The starting design is a 94-residue minibinder with three helices, set against a PTS system fructose IIA component from Eubacteriales.

Target sequence: MVGIIITGHCNFATGIASAVKLVAGQQKNLEAVDFLDTYSTEELKTKLTEALDKLEECKNIIFFTDIVGGSPFKISAELAATSSKNIKIISGTNLGMLIENVMMRDMDINFDELVETAISTGKQQVLKFEMCRETEADQQGI

Starting design: SEEERAERRRERFNFVLRKMKQRIRENLRALRAAKRNGASKKEIKRLVRKITIKIEAAYFYAVLSVREYPELRDDFLRAKRELRGLARELERLR

The two are predicted to dock like this:
């Protein structure tokens, strides 16, 4: 079973988790940990450790973080280095990669492939609107 | 091989779409139950909005997938027909 931890500055984690729930429904083995502006990095590390403990049944964990090099990202990397779990860390999290990932983690899929797919989907979701790329698919909304 | 990669992409697409449709159907059942139980007009509107958002998210996922991987065209057309069917169910319950 693959566990998911979302973490980021302020209400990033709980905010984006609420959107995941709206689109994909309630998710088991998904924890959201905010780095509130009143937290020290030690408090964040404690909260992330508690989230990992809640995922005790999961051997493989994906951390979804907001920005590369921020405290959520760095502390997640520290925990990955010392944990008995197989932990991978993604930065630059967007809703599209999370929605696909929460669905796909139930598929019979290699863990490394699941992680790489989340990254690929995240990049594909970042688009500039362009009026000149109309297709039958684009024009035939629901 | 490229053939294997294409088949994995098709499998992922269909699996994700199946899960999204499952969530839509669950919410349609909840909406039907809420109507039978006399839920307020405000609650009915809220449920309808949630289902609409899920249908739109599934359609958008399908559109982006086929734009990235044109070999998914037949799978996309099938998903579109199914999502339109779910949208019609929602409209009958509005």
């Amino acid at each position: 079973m693959v566990g998911i931890i979302i973490t980021g500055h302020c209400n990033f984690a709980t905010g984006i988790a609420s959107a995941v729930k709206l689109v994909a429904g309630q998710q088991k083995n998904l924890e959201a940990v905010d780095f509130l502006d009143t937290y020290s990095t030690e408090e964040l590390k404690t909260k992330l450790t508690e989230a990992l403990d809640k995922l005790e049944e999961c051997k493989n964990i994906i951390f979804f973080t907001d920005i590369v090099g921020g405290s959520p990202f760095k502390i997640s990397a520290e925990l990955a280095a010392t944990s008995s779990k197989n932990i991978k860390i993604i930065s630059g999290t967007n809703l599209g990669m999370l929605i696909e990932n929460v669905m796909m983690r139930d598929m019979d899929i290699n863990f490394d492939e699941l992680v790489e797919t989340a990254i690929s989907t995240g990049k594909q979701q970042v688009l500039k609107f362009e009026m000149c790329r109309e297709t039958e698919a684009d024009q035939q909304g629901i | 091989s490229e053939e294997e990669r294409a088949e994995r992409r098709r499998e992922r697409f269909n699996f994700v779409l199946r899960k999204m449709k499952q969530r839509i159907r669950e919410n349609l059942r909840a909406l039907r139950a809420a109507k039978r139980n006399g839920a307020s007009k405000k609650e009915i509107k809220r449920l309808v909005r949630k289902i609409t958002i899920k249908i739109e998210a599934a359609y958008f996922y399908a559109v982006l997938s086929v734009r990235e991987y044109p070999e998914l065209r037949d799978d996309f057309l099938r998903a579109k027909r199914e999502l339109r069917g779910l949208a019609r169910e929602l409209e009958r319950l509005r």

Binder helix 1 lies over the target's methionine patch, M103, M104 and M107, and forms salt bridges with nearby D106 and E113. Helix 2 reaches the target's L22, V23, E100 and Q124, and joins helix 3 in holding the target's tail, A137 to I142.

All structures here, and the effects judged at their interfaces, are computed rather than measured. Each mutant is compared with the baseline, the best design so far.

## Mutant 1: position 27

What does N to R at position 27, in helix 1, do?

Result: The mutant is predicted to bind worse. Binder N27 has no steady target contact, and the mutant cannot be placed reliably, so contacts don't explain the loss.

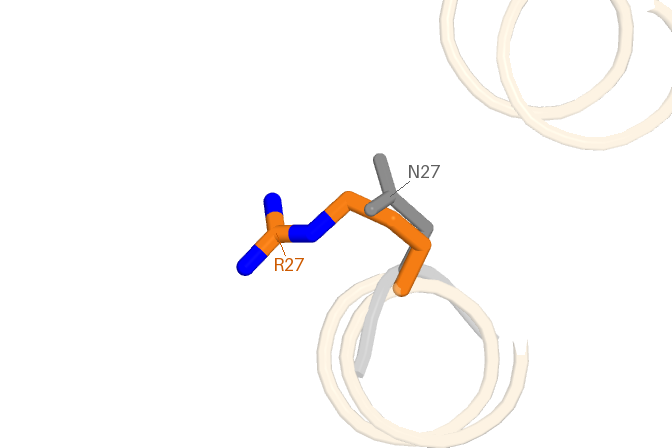
N to R at position 27, with no target residue near enough to draw; close-ups show old side chains in gray, new ones in orange and target residues in blue. The close-ups each come from a single predicted structure, whose polar contacts are dashed; only those that persist from model to model count as bonds in the text.

## Mutant 2: positions 61 and 80

What about Y to R at position 61 with K to R at position 80?

Result: Predicted affinity is about the same, and the baseline stays. On helix 2, R61 replaces tyrosine's packing and hydrogen bond to target E100 with a salt bridge, plausibly a fair exchange. On helix 3, R80 loses lysine's hydrogen bond to target Q140 and only grazes A137.

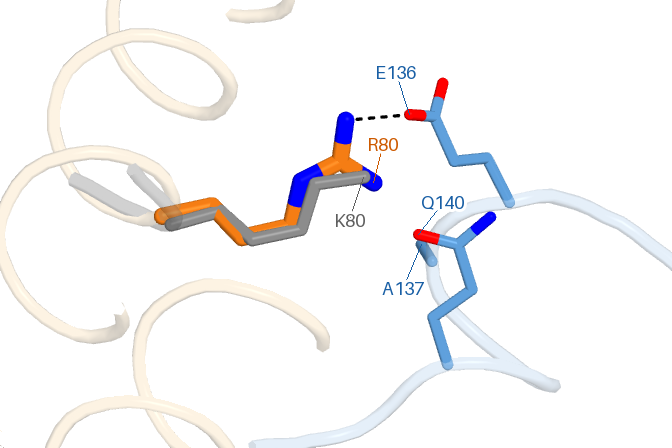
K to R at position 80, with target E136, A137 and Q140.

## Mutant 3: positions 19 and 64

How do K to Y at position 19 and L to H at position 64 fare?

Result: The prediction is about level, so neither is kept. Binder K19 packs against target M103 and pairs with D106. The mutant sits differently, with Y19 hydrogen-bonding to the target's G96 backbone and touching I99 and Q125. Binder H64 loses leucine's faint contact with target Q125 and L127.

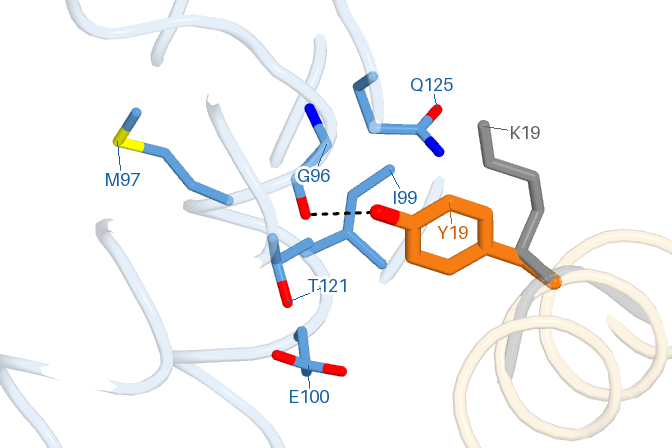
K to Y at position 19, with the old binder overlaid on the new pose, near target G96, I99 and Q125.

## Mutant 4: positions 12 and 61

What follows from R to Q at position 12 plus Y to D at position 61?

Result: The pair is predicted to destabilize the complex, and no reliable pose emerges. Glutamine cannot keep binder R12's salt bridge to target E113, while aspartate may repel target E100, the partner of binder Y61. Either mutation could be responsible.

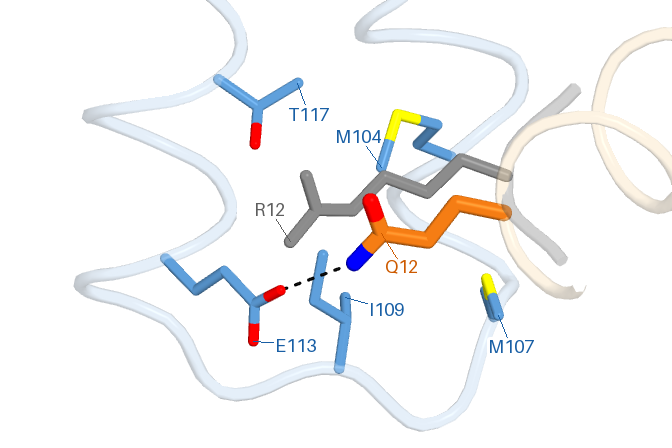
R to Q at position 12, with target M104, M107 and E113.

## Mutant 5: positions 15 and 59

And F to D at position 15 with Y to N at position 59?

Result: Predicted affinity falls, and the binder's placement becomes uncertain. Binder F15 covers target M103 and M107, while Y59 lies along the target's tail and hydrogen-bonds to its backbone. Small polar replacements probably sacrifice this packing, though their effects cannot be separated.

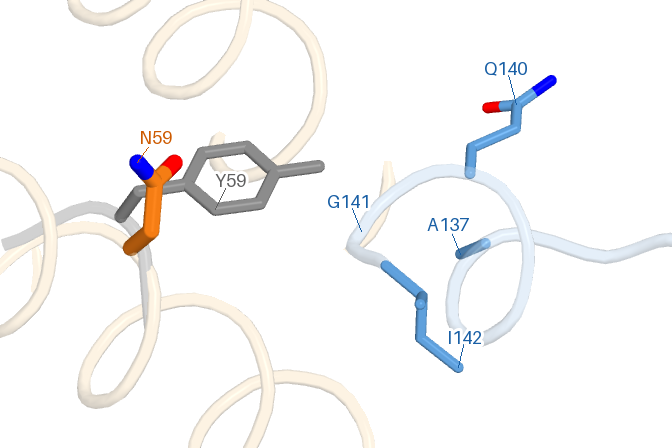
Y to N at position 59, with target A137, Q140, G141 and I142.

## Mutant 6: position 76

Does F to L at position 76, in helix 3, matter?

Result: The modelled interface holds roughly steady, and the baseline stays. Binder F76 rests on target A137, a contact the smaller leucine loses and which therefore seems dispensable.

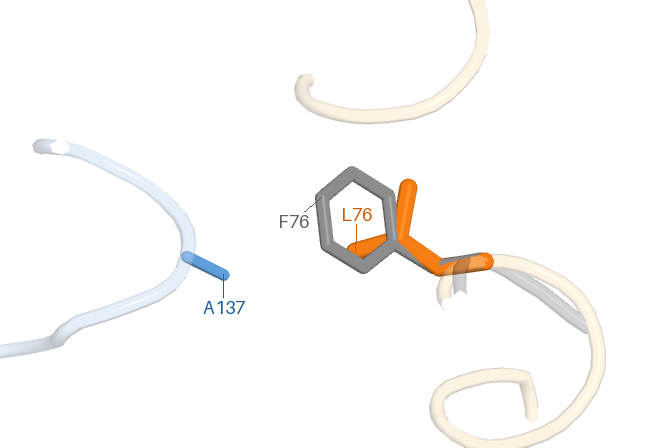
F to L at position 76, beside target A137.

## Mutant 7: positions 53 and 66

How does helix 2 take I to R at position 53 and V to Q at position 66?

Result: The mutant comes out behind in the prediction, without a dependable pose. Binder I53 sits against target L22, whereas V66 only brushes target A137. Putting a charge against leucine is a plausible cost, but that mutation is not tested alone.

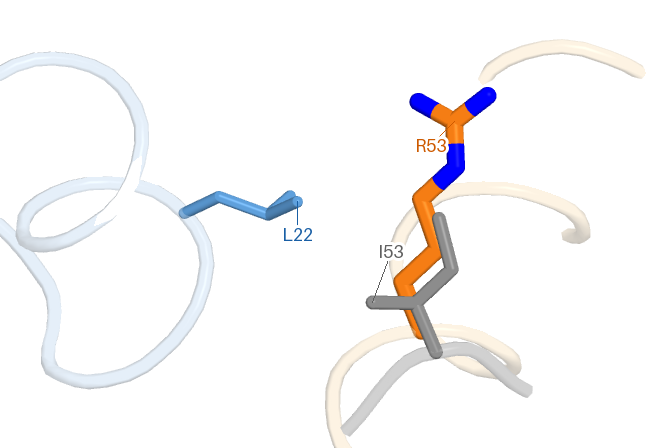
I to R at position 53, beside target L22.

## Mutant 8: positions 8 and 66

What do R to K at position 8 and V to F at position 66 change?

Result: Predicted binding is essentially unchanged, and neither is kept. Binder K8 only skims target E113, where arginine makes a salt bridge, and F66 finds no steady partner. New packing between binder R84 and target I142 may compensate.

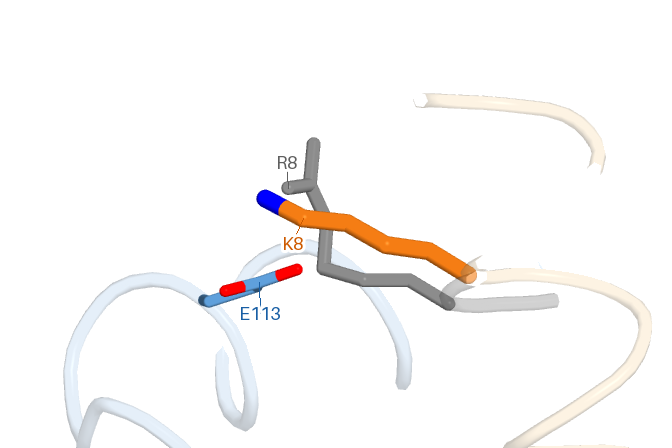
R to K at position 8, beside target E113.

## Mutant 9: position 54

What happens with K to F at position 54, in helix 2?

Result: The modelled interface deteriorates. Binder K54 hydrogen-bonds to the backbone of target L22 and leans on target V23. A phenylalanine side chain cannot donate that bond, a possible explanation, though the mutant's pose is too uncertain to check.

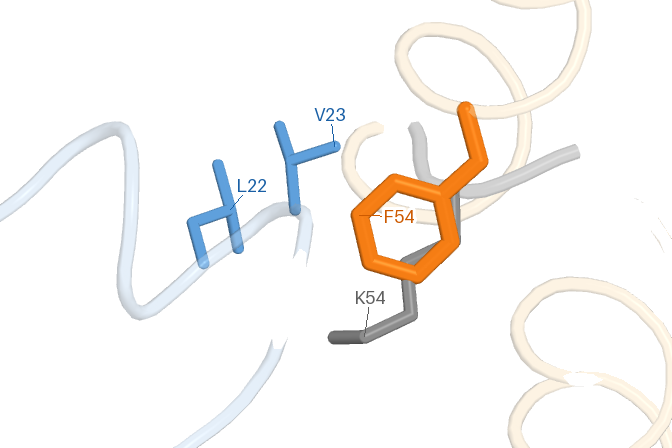
K to F at position 54, with target L22 and V23.

## Mutant 10: position 12

How does R to I at position 12, in helix 1, fare?

Result: The mutant is predicted to bind far better and becomes the baseline. Binder I12 gives up arginine's salt bridge to target E113 but still packs against M104 and M107. A compact hydrophobic side chain probably suits these greasy methionines better. Neighbours may help too: binder R8 gains a hydrogen bond to the target's D108 backbone, and binder R9 a salt bridge to target E100.

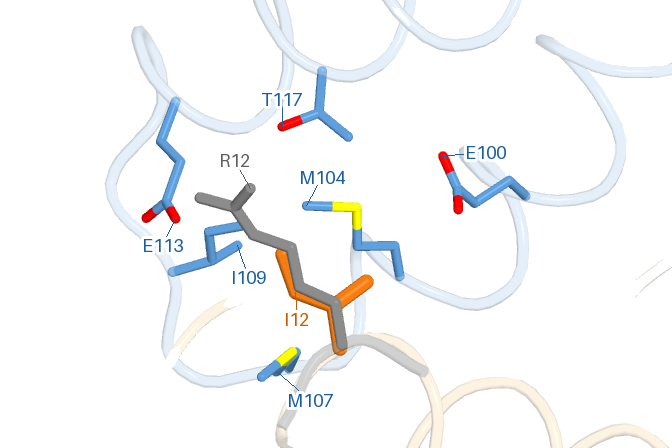
R to I at position 12, with target M104, M107, I109 and E113.

## Mutant 11: position 80

What does K to L at position 80 do?

Result: Predicted affinity falls, so lysine stays. Leucine loses the hydrogen bond to target Q140 and hardly reaches A137, and binder Y59 loses its bond to the Q140 backbone. Arginine also drops lysine's bond in mutant 2 without a net penalty, so polarity may matter more than that bond, though a second mutation clouds the comparison.

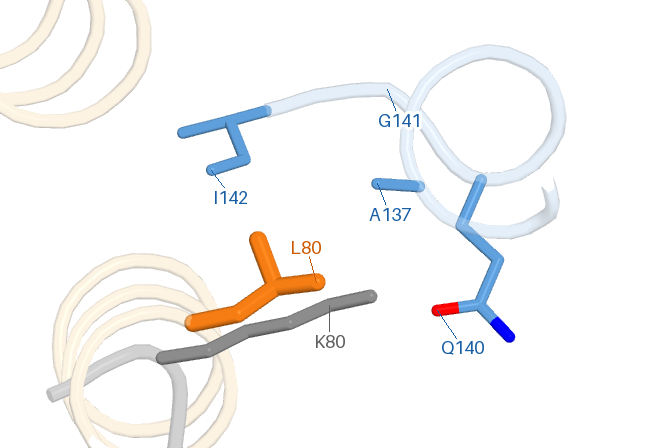
K to L at position 80, with target A137, Q140, G141 and I142.

## Mutant 12: position 50

Does K to R at position 50, in helix 2, make a difference?

Result: The prediction scarcely moves, and the baseline stays. Both side chains are long and positive, and both merely graze target L22.

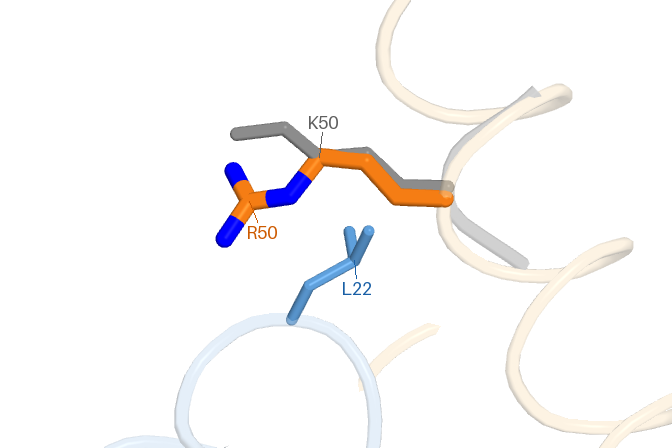
K to R at position 50, beside target L22.

## Mutant 13: positions 20 and 23

How does helix 1 take M to F at position 20 with R to V at position 23?

Result: The modelled interface improves, and both mutations join the baseline. Binder F20 packs against target I99 and M103, which methionine only brushes. Binder V23 keeps contact with target A24 but loses arginine's hydrogen bond to its backbone. Fuller hydrophobic packing is a likely reason, although neither mutation can be credited alone.

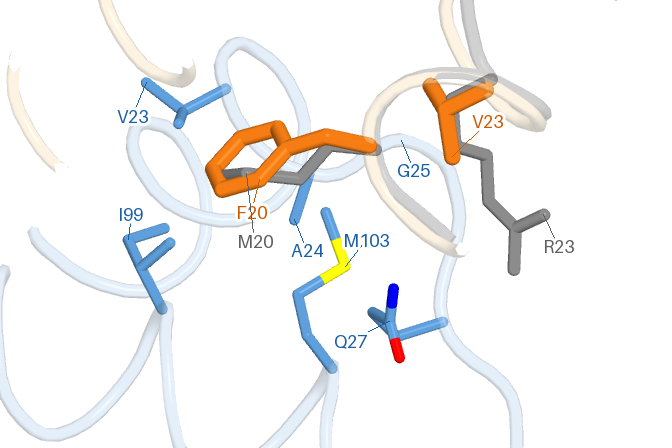
M to F at position 20 and R to V at position 23, with target A24, I99 and M103.

## Mutant 14: position 27

What does N to R at position 27 do on this baseline?

Result: It comes out behind in the prediction again and is dropped. Neither side chain contacts the target steadily, so the cause remains unclear.

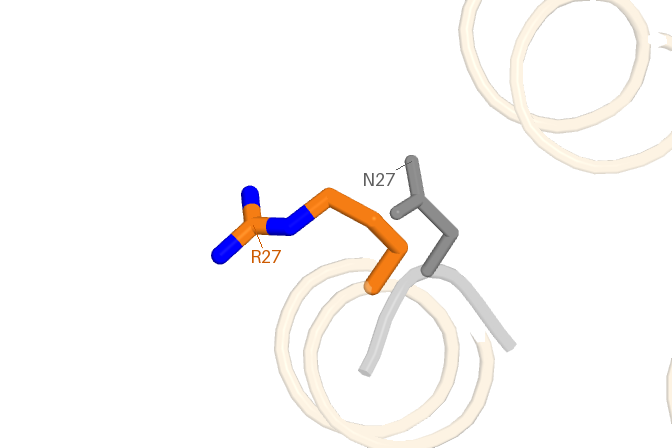
N to R at position 27, with no target residue near enough to draw.

## Mutant 15: position 65

What about S to K at position 65, in helix 2?

Result: This mutation is predicted to stabilize the complex and enters the baseline. Serine has no steady partner, whereas lysine forms a salt bridge with target E100 and hydrogen bonds with T121 and Q124. Its reach and charge appear to suit this polar site, even though binder R9 loses its own bridge to E100.

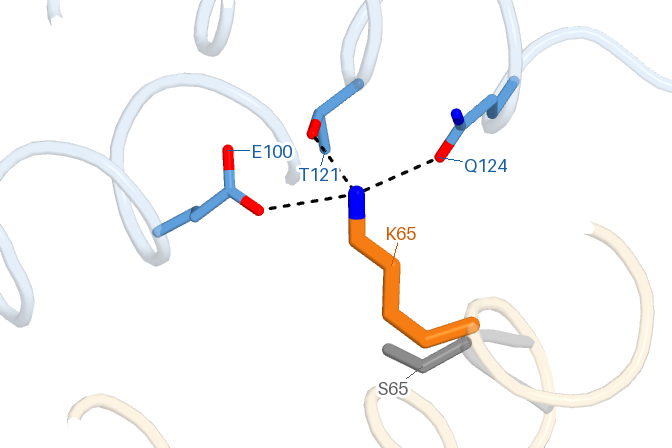
S to K at position 65, with target E100, T121 and Q124.

## Mutant 16: position 65

What happens with K to D at position 65?

Result: Predicted affinity falls sharply, so lysine stays. Aspartate loses the salt bridge and hydrogen bonds and puts a negative charge near target E100. Repulsion probably compounds the loss.

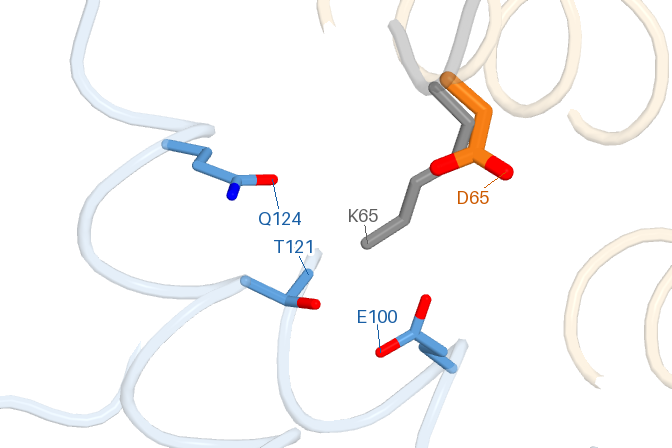
K to D at position 65, with target E100, T121 and Q124.

## What this target wants

The best design combines R to I at position 12, M to F at position 20, R to V at position 23 and S to K at position 65. It is predicted to bind far better than the start, with a confidently modelled interface.

Final design: SEEERAERRREIFNFVLRKFKQVIRENLRALRAAKRNGASKKEIKRLVRKITIKIEAAYFYAVLKVREYPELRDDFLRAKRELRGLARELERLR

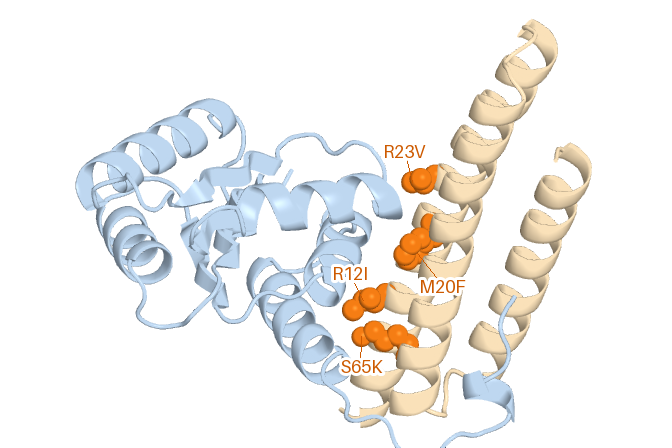
The final complex, with the target in pale blue, the binder in pale orange and the mutated side chains as orange spheres.

The predictions favor a hydrophobic face on binder helix 1, with I12, F15, V16 and F20 covering the target's I99 and methionine patch. Isoleucine at position 12 has the clearest support, while F20 and V23 are supported only as a pair. Around that face, positive binder side chains meet target acids: R8 with E113, K19 with D106 and, on helix 2, K65 with E100.

The predictions also favor keeping binder K54 and K80, which hydrogen-bond to the target. Paired mutations suggest, less firmly, retaining a hydrophobic I53 and aromatic F15 and Y59. Positions 50 and 76 tolerate the conservative swaps tried. The changes to avoid are arginine at 27, phenylalanine at 54, leucine at 80 and, above all, a negative charge facing target E100, as at position 65 and possibly 61.